# Side-chain substitutions in a minibinder against 7,8-dihydroneopterin aldolase

The binder covers a surface of 7,8-dihydroneopterin aldolase from Actinomycetota that is formed by β-strands, their adjoining loops and one flank of a helix. Exposed hydrophobic side chains lie there among charged and polar ones. All structures and effects described below are model-based predictions, and none has been tested experimentally.

Target sequence: MNQQSNSDCIQLRGLRVVCIVGVLPEERERPQPIELDIDIYADLSVAGKSDDLTDTIDYGAAAQVATEICLSSKAELLEHLAQRIADQLLLLTPVSAVDITIKKIRPPIPLDIKTAAVQVVRHTDE

Starting binder, 90 residues: SNPYFLVAVIKKDGTRVPISVDPGTSSEDMTEPSDDVKVYVMDEDYDVYEYNFDGYTADQIIERLKEIIKELIGDEDATVEIIFKKADDQ

Predicted complex (target, then binder):
Amino acid sequence: MNQQSNSDCIQLRGLRVVCIVGVLPEERERPQPIELDIDIYADLSVAGKSDDLTDTIDYGAAAQVATEICLSSKAELLEHLAQRIADQLLLLTPVSAVDITIKKIRPPIPLDIKTAAVQVVRHTDE
Amino acid sequence: SNPYFLVAVIKKDGTRVPISVDPGTSSEDMTEPSDDVKVYVMDEDYDVYEYNFDGYTADQIIERLKEIIKELIGDEDATVEIIFKKADDQ
């Protein structure tokens, strides 16, 4: 498939969660602050024409699902956390792709670094 | 493992305070007093505060959290709402 000509997306920015994530002993014992940015790619033209809520994705529910996965998973890897969120969001019609960034706000790295993050992009199977 | 509780705080100005609940070894129905319940509250600067509750029911924890949030934000007159969820909602 060529580069997509439709780049419509729903953007969630700065979704803040305090949860268990990481491999270090201190990360396993105490929740840490993370921040998520999520792009949900879908053709929004139908909803744009109809002004009908049933023609679009409920971005409030999407944010809620992402938050619940963060709080419940106790993931060791940010990659795994992102993958689990992507798997759930890709089930929504008409989502075609998701782009998820998960950032540790205070990464336990003994260097002068502000944040550490992973970014994953996942598409529906074709 | 034990259920998680998602709590959302809605205030007059729309400020939200993220909260995470670790029920420890608590009863899942939380209608009876529970021990070793830990609540983590994150402020707008991403500072995380830990509060431990022993011998509290869910209703008692909610009332204590309202007081804690007012103190944390420095506004005694704030209206604080806390939504308490059981983790079995999957």
């Amino acid at each position: 498939m060529n580069q997509q000509s439709n780049s419509d997306c729903i953007q969630l920015r700065g979704l803040r969660v305090v949860c268990i994530v990481g491999v270090l002993p201190e990360e396993r014992e105490r929740p840490q602050p993370i921040e998520l940015d999520i792009d949900i790619y879908a053709d929004l033209s139908v909803a744009g024409k109809s002004d009908d809520l049933t023609d679009t994705i409920d971005y409030g529910a999407a944010a809620q699902v992402a938050t619940e996965i963060c709080l419940s998973s106790k993931a060791e890897l940010l990659e795994h956390l992102a993958q689990r969120i992507a798997d759930q969001l890709l089930l929504l019609t008409p989502v075609s792709a998701v782009d998820i960034t998960i950032k540790k706000i205070r990464p336990p790295i003994p260097l002068d670094i502000k944040t550490a993050a992973v970014q994953v992009v996942r598409h529906t199977d074709e | 493992s034990n259920p998680y509780f998602l709590v959302a705080v809605i205030k007059k100005d729309g400020t939200r305070v993220p909260i995470s609940v670790d029920p420890g070894t608590s009863s899942e129905d939380m209608t009876e007093p529970s021990d070793d319940v830990k609540v983590y509250v994150m402020d707008e600067d991403y500072d995380v505060y830990e509060y431990n509750f022993d011998g509290y029911t869910a209703d008692q924890i909610i009332e204590r959290l309202k007081e804690i949030i007012k103190e944390l934000i420095g506004d005694e007159d704030a209206t604080v709402e806390i939504i308490f969820k059981k983790a079995d909602d999957q």

At the outset, binder Met42 rests against target Arg16, Val17, Val18 and Pro33, with binder Tyr40 over target Pro31 and binder Tyr46 beside target Arg16. Binder Asp47, Glu50 and Lys85 form salt bridges with target Arg106, Arg30 and Glu68, respectively. Each mutant is made from and compared with the current lead, the best design so far. Substitutions always refer to the binder.

1. Under Pro18→Leu, the predicted affinity falls. The leucine keeps this loop's contact with target Arg16 and also reaches target Val17, but binder Lys85 loses its salt bridge to target Glu68. Proline's rigidity may be worth more than the added contact.

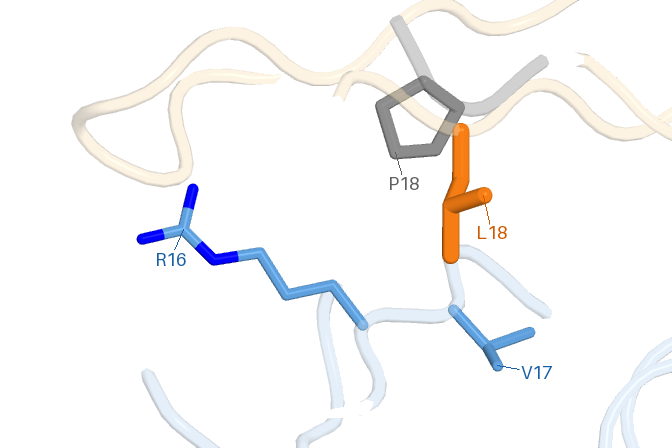
Pro18→Leu beside target Arg16 and Val17, with the old side chain gray, the new one orange and target residues blue. Throughout, dashed lines are the polar contacts of just the one model drawn; the description keeps to bonds found in a majority of the models.

2. For binding to the target, Tyr40→Ile is predicted to be very harmful. The tyrosine, on strand 3, lies against target Pro31, whereas the mutant cannot be placed reliably on the target. Aromatic rings stack well on proline, and a shorter, branched side chain probably cannot supply that surface.

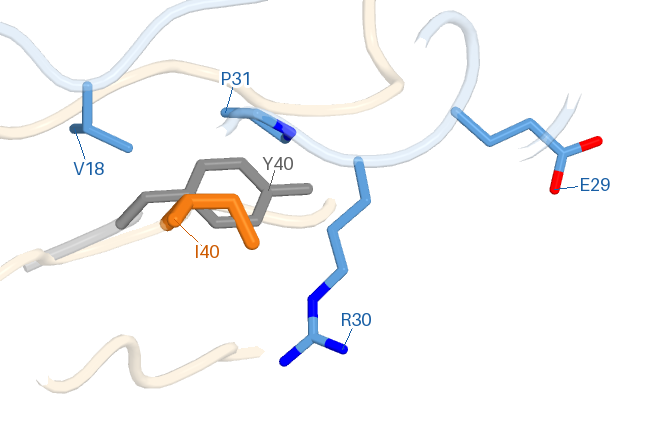
Tyr40→Ile with target Val18, Glu29, Arg30 and Pro31.

3. Pro18→Gln/Ile19→Phe/Ser20→Asn probably brings a loss in modelled affinity. Asn20 hydrogen-bonds to the backbone of target Arg16 and touches target Val17, but the contacts of binder Pro18 with target Arg16 and binder Ser20 with target Val18 disappear. Phe19 makes no lasting contact. The loss cannot be assigned to any single substitution.

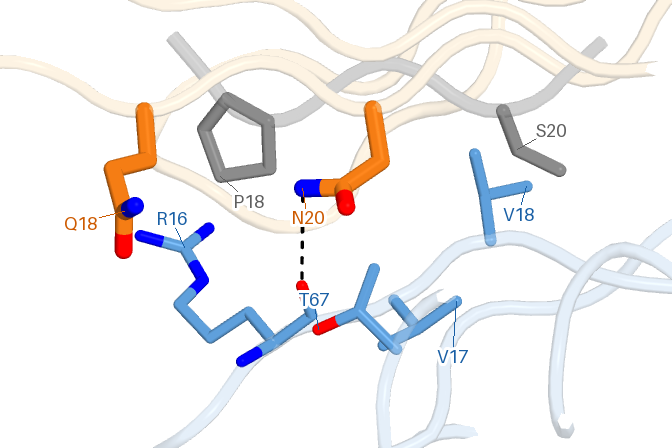
Ser20→Asn and Pro18→Gln near target Arg16, Val17 and Val18, with the old binder laid onto the new pose.

4. Against the target, the Tyr46→Asp mutant is predicted to perform worse than the current lead. The tyrosine, on strand 4, lies against target Arg16, Pro33 and Ile105 and hydrogen-bonds to target Glu35. Aspartate gains a salt bridge to that arginine but gives up the proline and the glutamate, suggesting that charge pairing cannot replace the ring's broad fit.

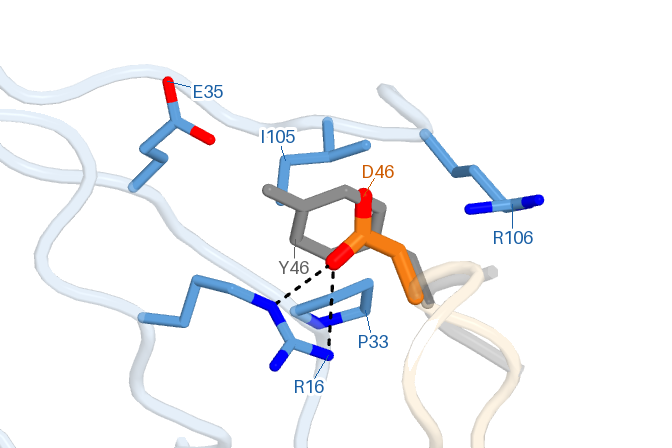
Tyr46→Asp among target Arg16, Pro33, Glu35, Ile105 and Arg106.

5. With Gly24→Leu, predicted binding improves greatly relative to the current lead. Glycine makes no lasting contact from strand 2, whereas leucine meets target Ile20. Binder Asn2 also gains hydrogen bonds to the backbone of target Ser72, although binder Val48 leaves target Pro33 and the salt bridge of binder Lys85 opens. A side chain here plausibly covers unused surface and helps reseat the binder. This mutant becomes the current lead.

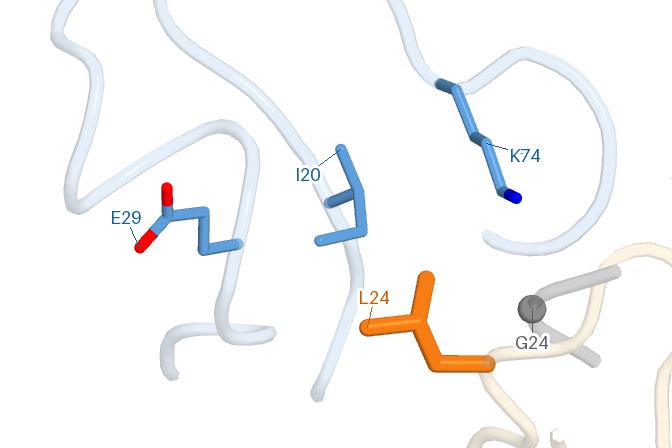
Gly24→Leu near target Ile20, Glu29 and Lys74, with the old binder laid onto the new pose.

6. Once Ile83→Glu is made, the computed interaction with the target is weakened. Neither side chain at this strand 5 position engages the target, so the contacts do not explain the result.

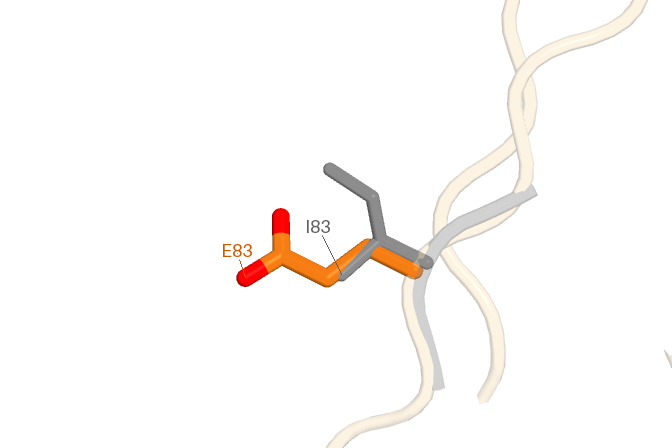
Ile83→Glu, with no target residue close enough to be drawn.

7. Under Ala8→Ser/Ile10→Thr/Asp22→Ala, the predicted affinity rises. Binder positions 8 and 10, on strand 1, make no lasting target contact before or after. On strand 2, Ala22 retains the aspartate's contacts with target Val18 and Pro31 while releasing target Leu71. Removing a charge from these nonpolar surroundings may help, though that substitution is not isolated. All three are carried forward.

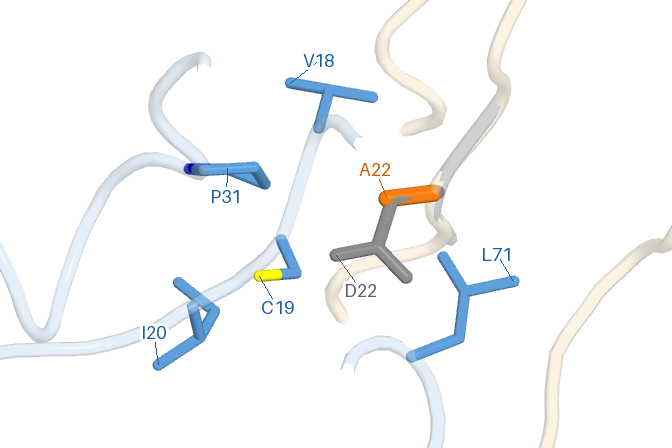
Asp22→Ala among target Val18, Cys19, Ile20, Pro31 and Leu71.

8. For binding, Tyr40→Trp is predicted to be harmful. Both rings contact target Arg30 and Pro31, but binder Asn2 loses its hold on target Ser72, even as binder Pro23 reaches target Leu71. The larger ring may shift the binder. Together with the isoleucine result, this suggests a site sized for tyrosine.

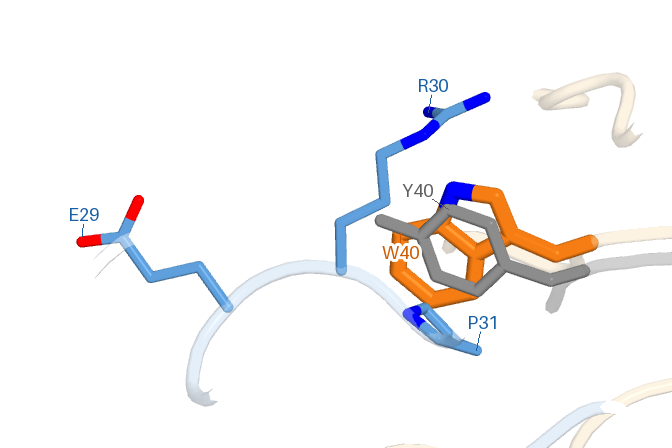
Tyr40→Trp beside target Glu29, Arg30 and Pro31.

9. The model's reading of Arg16→Leu/Val37→Asn/Tyr46→Asp is a probable large loss in affinity. Binder loop positions 16 and 37 do not engage the target. Asp46 again pairs with target Arg16 but abandons target Pro33, Glu35 and Ile105, and binder Pro18 and Glu44 let go of that arginine. Tyr46→Asp is unfavorable alone and likely contributes, though its partners may deepen the loss.

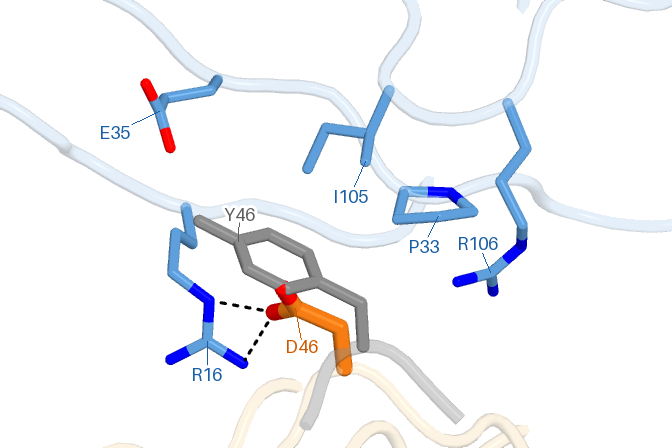
Tyr46→Asp with target Arg16, Pro33, Glu35, Ile105 and Arg106.

10. The Ile83→Glu mutant, now made from the newer lead, is predicted to perform on par with it. The position still makes no lasting target contact. The earlier penalty may therefore depend on the surrounding sequence, and the substitution is not retained.

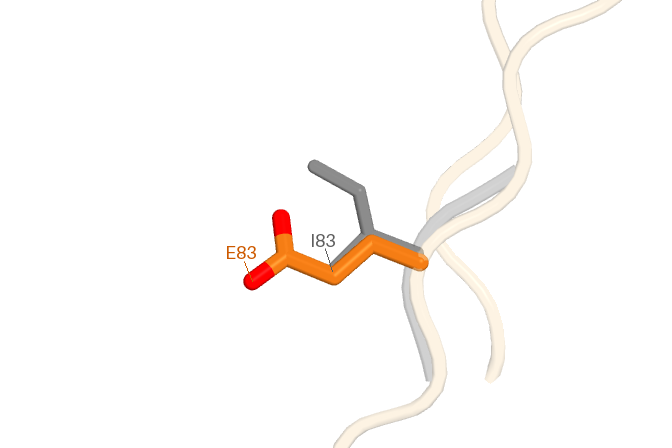
Ile83→Glu, without any target residue near enough to show.

11. With Thr31→Ser, predicted binding remains essentially unchanged. Neither residue engages the target from this binder loop, so removing a methyl group presumably matters little. The current lead stands.

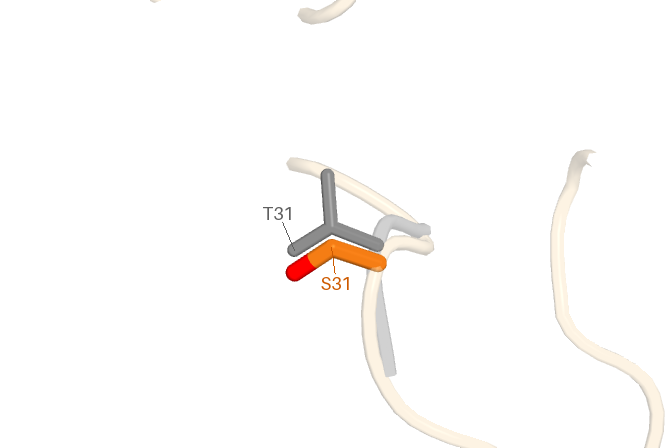
Thr31→Ser, with no target residue within drawing distance.

12. Once Pro23→Leu is made, the computed interaction is strengthened. Neither residue holds a contact with the target, and neighboring binder Leu24 loses one with target Glu29, so the contacts offer no explanation. Leucine restores a backbone NH and may suit strand 2 better. This mutant becomes the current lead.

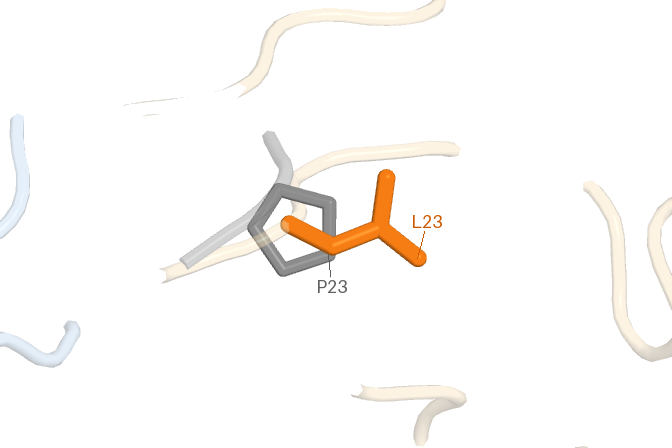
Pro23→Leu, with no target residue close enough to appear.

13. Under Tyr4→Phe/Leu24→Val/Lys85→Asn, the predicted affinity hardly moves. Phe4 loses the hydrogen bond to target Glu68 but still lies against target Glu68, Leu71 and Ser72. Val24 preserves contact with target Ile20 and Pro31, and the replaced lysine only grazes the target. The hydroxyl of binder Tyr4 appears dispensable in this combination, and the current lead is kept.

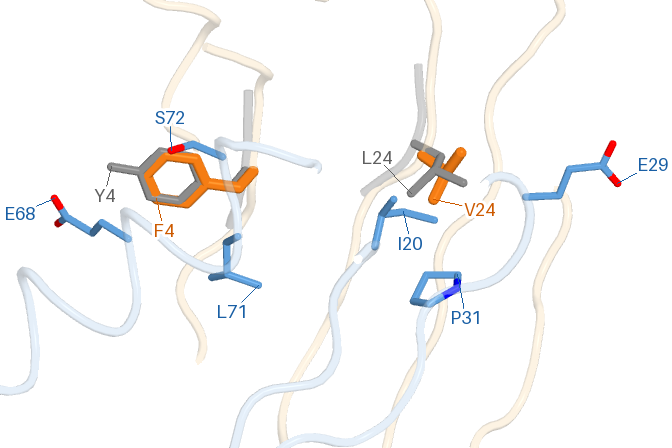
Tyr4→Phe and Leu24→Val with target Ile20, Pro31, Glu68, Leu71 and Ser72.

14. For binding, Ala22→Gln/Leu24→Trp/Glu50→Asn is predicted to be detrimental. Gln22 adds contact with target Cys19 and Leu71 and hydrogen-bonds to the backbone of target Ile20 and Leu71. However, Trp24 loses target Pro31, Asn50 cannot keep the salt bridge to target Arg30, and binder Tyr40 and Val48 also release that arginine. These losses may outweigh the new bonds.

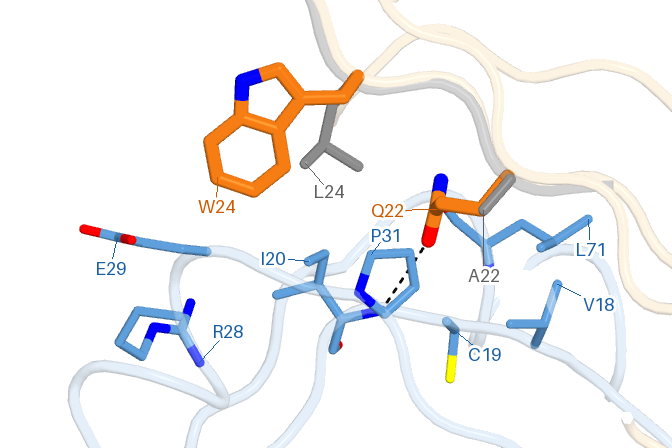
Ala22→Gln and Leu24→Trp near target Val18, Cys19, Ile20, Pro31 and Leu71.

15. Phe5→Ile/Ala22→Gln/Asp47→Ile probably costs affinity in the model. Binder position 5 only brushes target Leu71 either way, and Gln22 makes the same additional contacts as before. Ile47 forfeits the salt bridge to target Arg106, whose hydrogen bond with binder Asp45 also disappears. The lost charge pair is a plausible cause, but glutamine, common to this mutant and the previous one, may itself fit poorly.

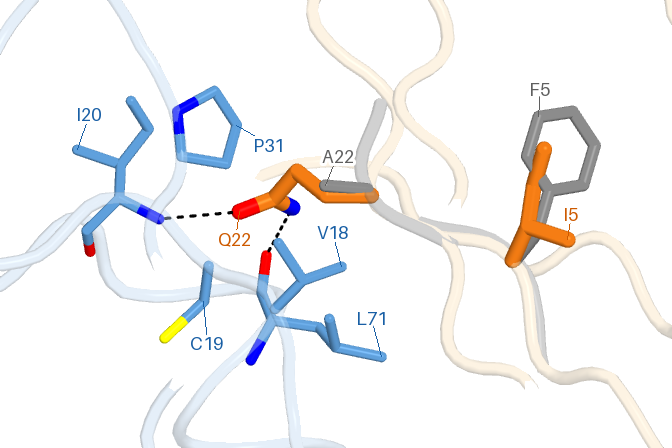
Ala22→Gln and Phe5→Ile near target Val18, Cys19, Ile20, Pro31 and Leu71.

16. Against the target, the Asn2→Lys/Pro18→Leu/Tyr46→Arg mutant is predicted to perform much worse than the current lead. Arg46 forms a salt bridge with target Glu35, but loses target Pro33 and brings positive charge close to target Arg16. Lys2 keeps the main-chain bond to target Ser72 without asparagine's side-chain bond. Leu18 still touches target Arg16, yet is unfavorable alone, so all three may contribute.

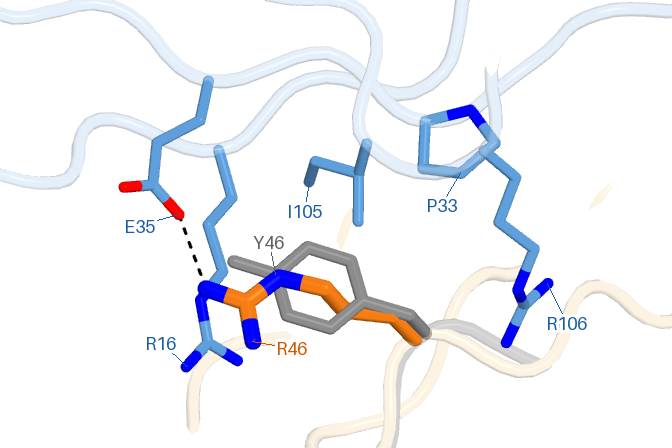
Tyr46→Arg amid target Arg16, Pro33, Glu35, Ile105 and Arg106.

17. With Leu24→Asn, predicted binding stays level with the current lead, which is retained. Asparagine keeps target Ile20 and trades target Pro31 for hydrogen bonds to target Lys74 and the backbone of target Glu29, while binder Ser20 and Met42 lose target Val17. Polar bonds can apparently compensate for lost nonpolar contact at this position.

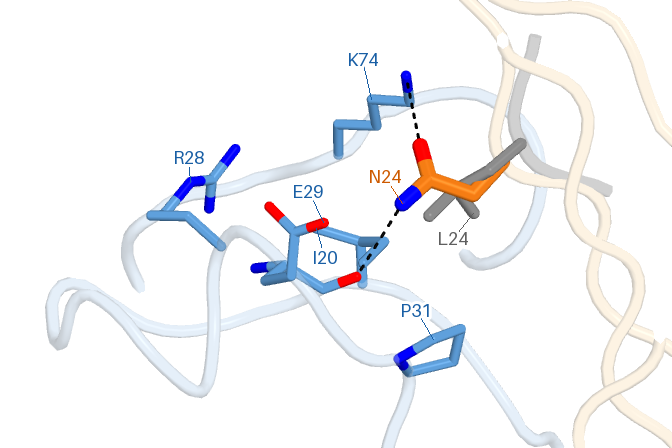
Leu24→Asn with target Ile20, Glu29, Pro31 and Lys74.

18. Once Asn2→Gln/Leu6→Gln/Ser20→Leu is made, the computed interaction is severely undermined. Gln2 lacks the side-chain bond to the backbone of target Ser72. Gln6 exchanges contact with target Gln64 and Glu68 for a hydrogen bond to the former, and Leu20 cannot make serine's bond to the backbone of target Val18. Binder Pro18 and Met42 also leave target Arg16. The disruption is widespread, and its source is unresolved.

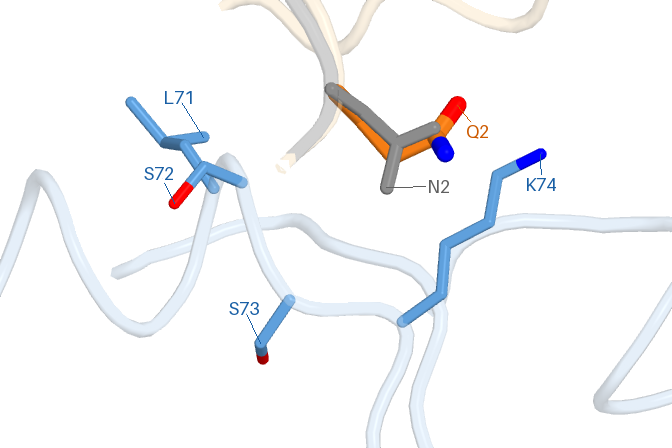
Asn2→Gln beside target Leu71, Ser72, Ser73 and Lys74.

19. Under Lys11→Arg/Val17→Ala/Leu24→Ile, the predicted affinity stays about the same. Binder loop positions 11 and 17 do not engage the target, and isoleucine reproduces leucine's contacts with target Ile20 and Pro31, as might be expected of its isomer. The current lead is kept.

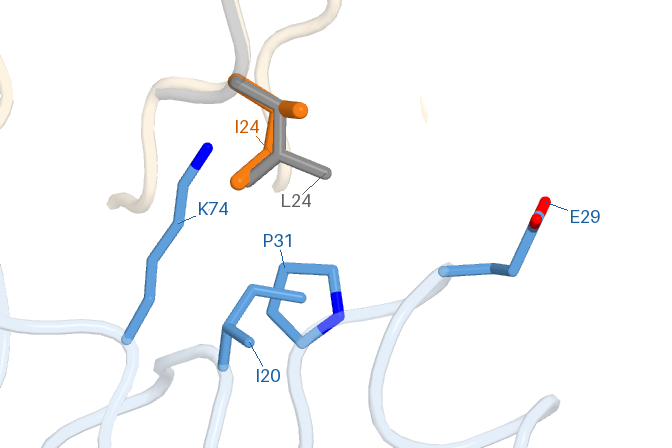
Leu24→Ile near target Ile20, Glu29, Pro31 and Lys74.

The best design overall is mutant 12, which carries Ala8→Ser/Ile10→Thr/Asp22→Ala/Pro23→Leu/Gly24→Leu. Its interface is modelled with confidence, and it is predicted to bind far better than the starting design.

Final binder: SNPYFLVSVTKKDGTRVPISVALLTSSEDMTEPSDDVKVYVMDEDYDVYEYNFDGYTADQIIERLKEIIKELIGDEDATVEIIFKKADDQ

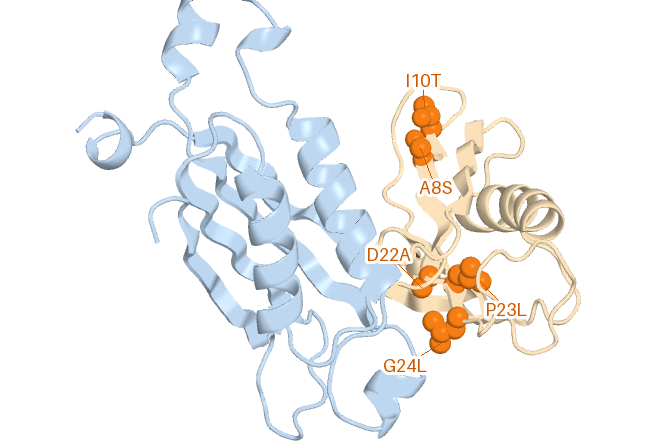
The final complex, with the target pale blue, the binder pale orange and side chains that differ from the start shown as orange spheres.

On this target, the predictions favor tyrosine at binder position 40, against target Arg30 and Pro31, and at position 46, between target Arg16, Pro33 and Ile105. They also favor a medium-sized side chain at position 24 that reaches target Ile20. Leucine and asparagine serve about equally there, and valine and isoleucine are tolerated in combination. Within the binder, the predictions prefer proline at 18 and leucine at 23, while Met42, never varied, covers the target's central strands.

Evidence from combined substitutions is less certain, but supports alanine at binder position 22, an aromatic ring at 4 and leucine at 6 against the target helix, and short hydrogen-bonding side chains at 2 and 20. It also supports acidic residues at 47 and 50, facing target Arg106 and Arg30. The predictions disfavor glycine at binder position 24, isoleucine or tryptophan at 40, and a charged residue at 46, even one that gains a salt bridge.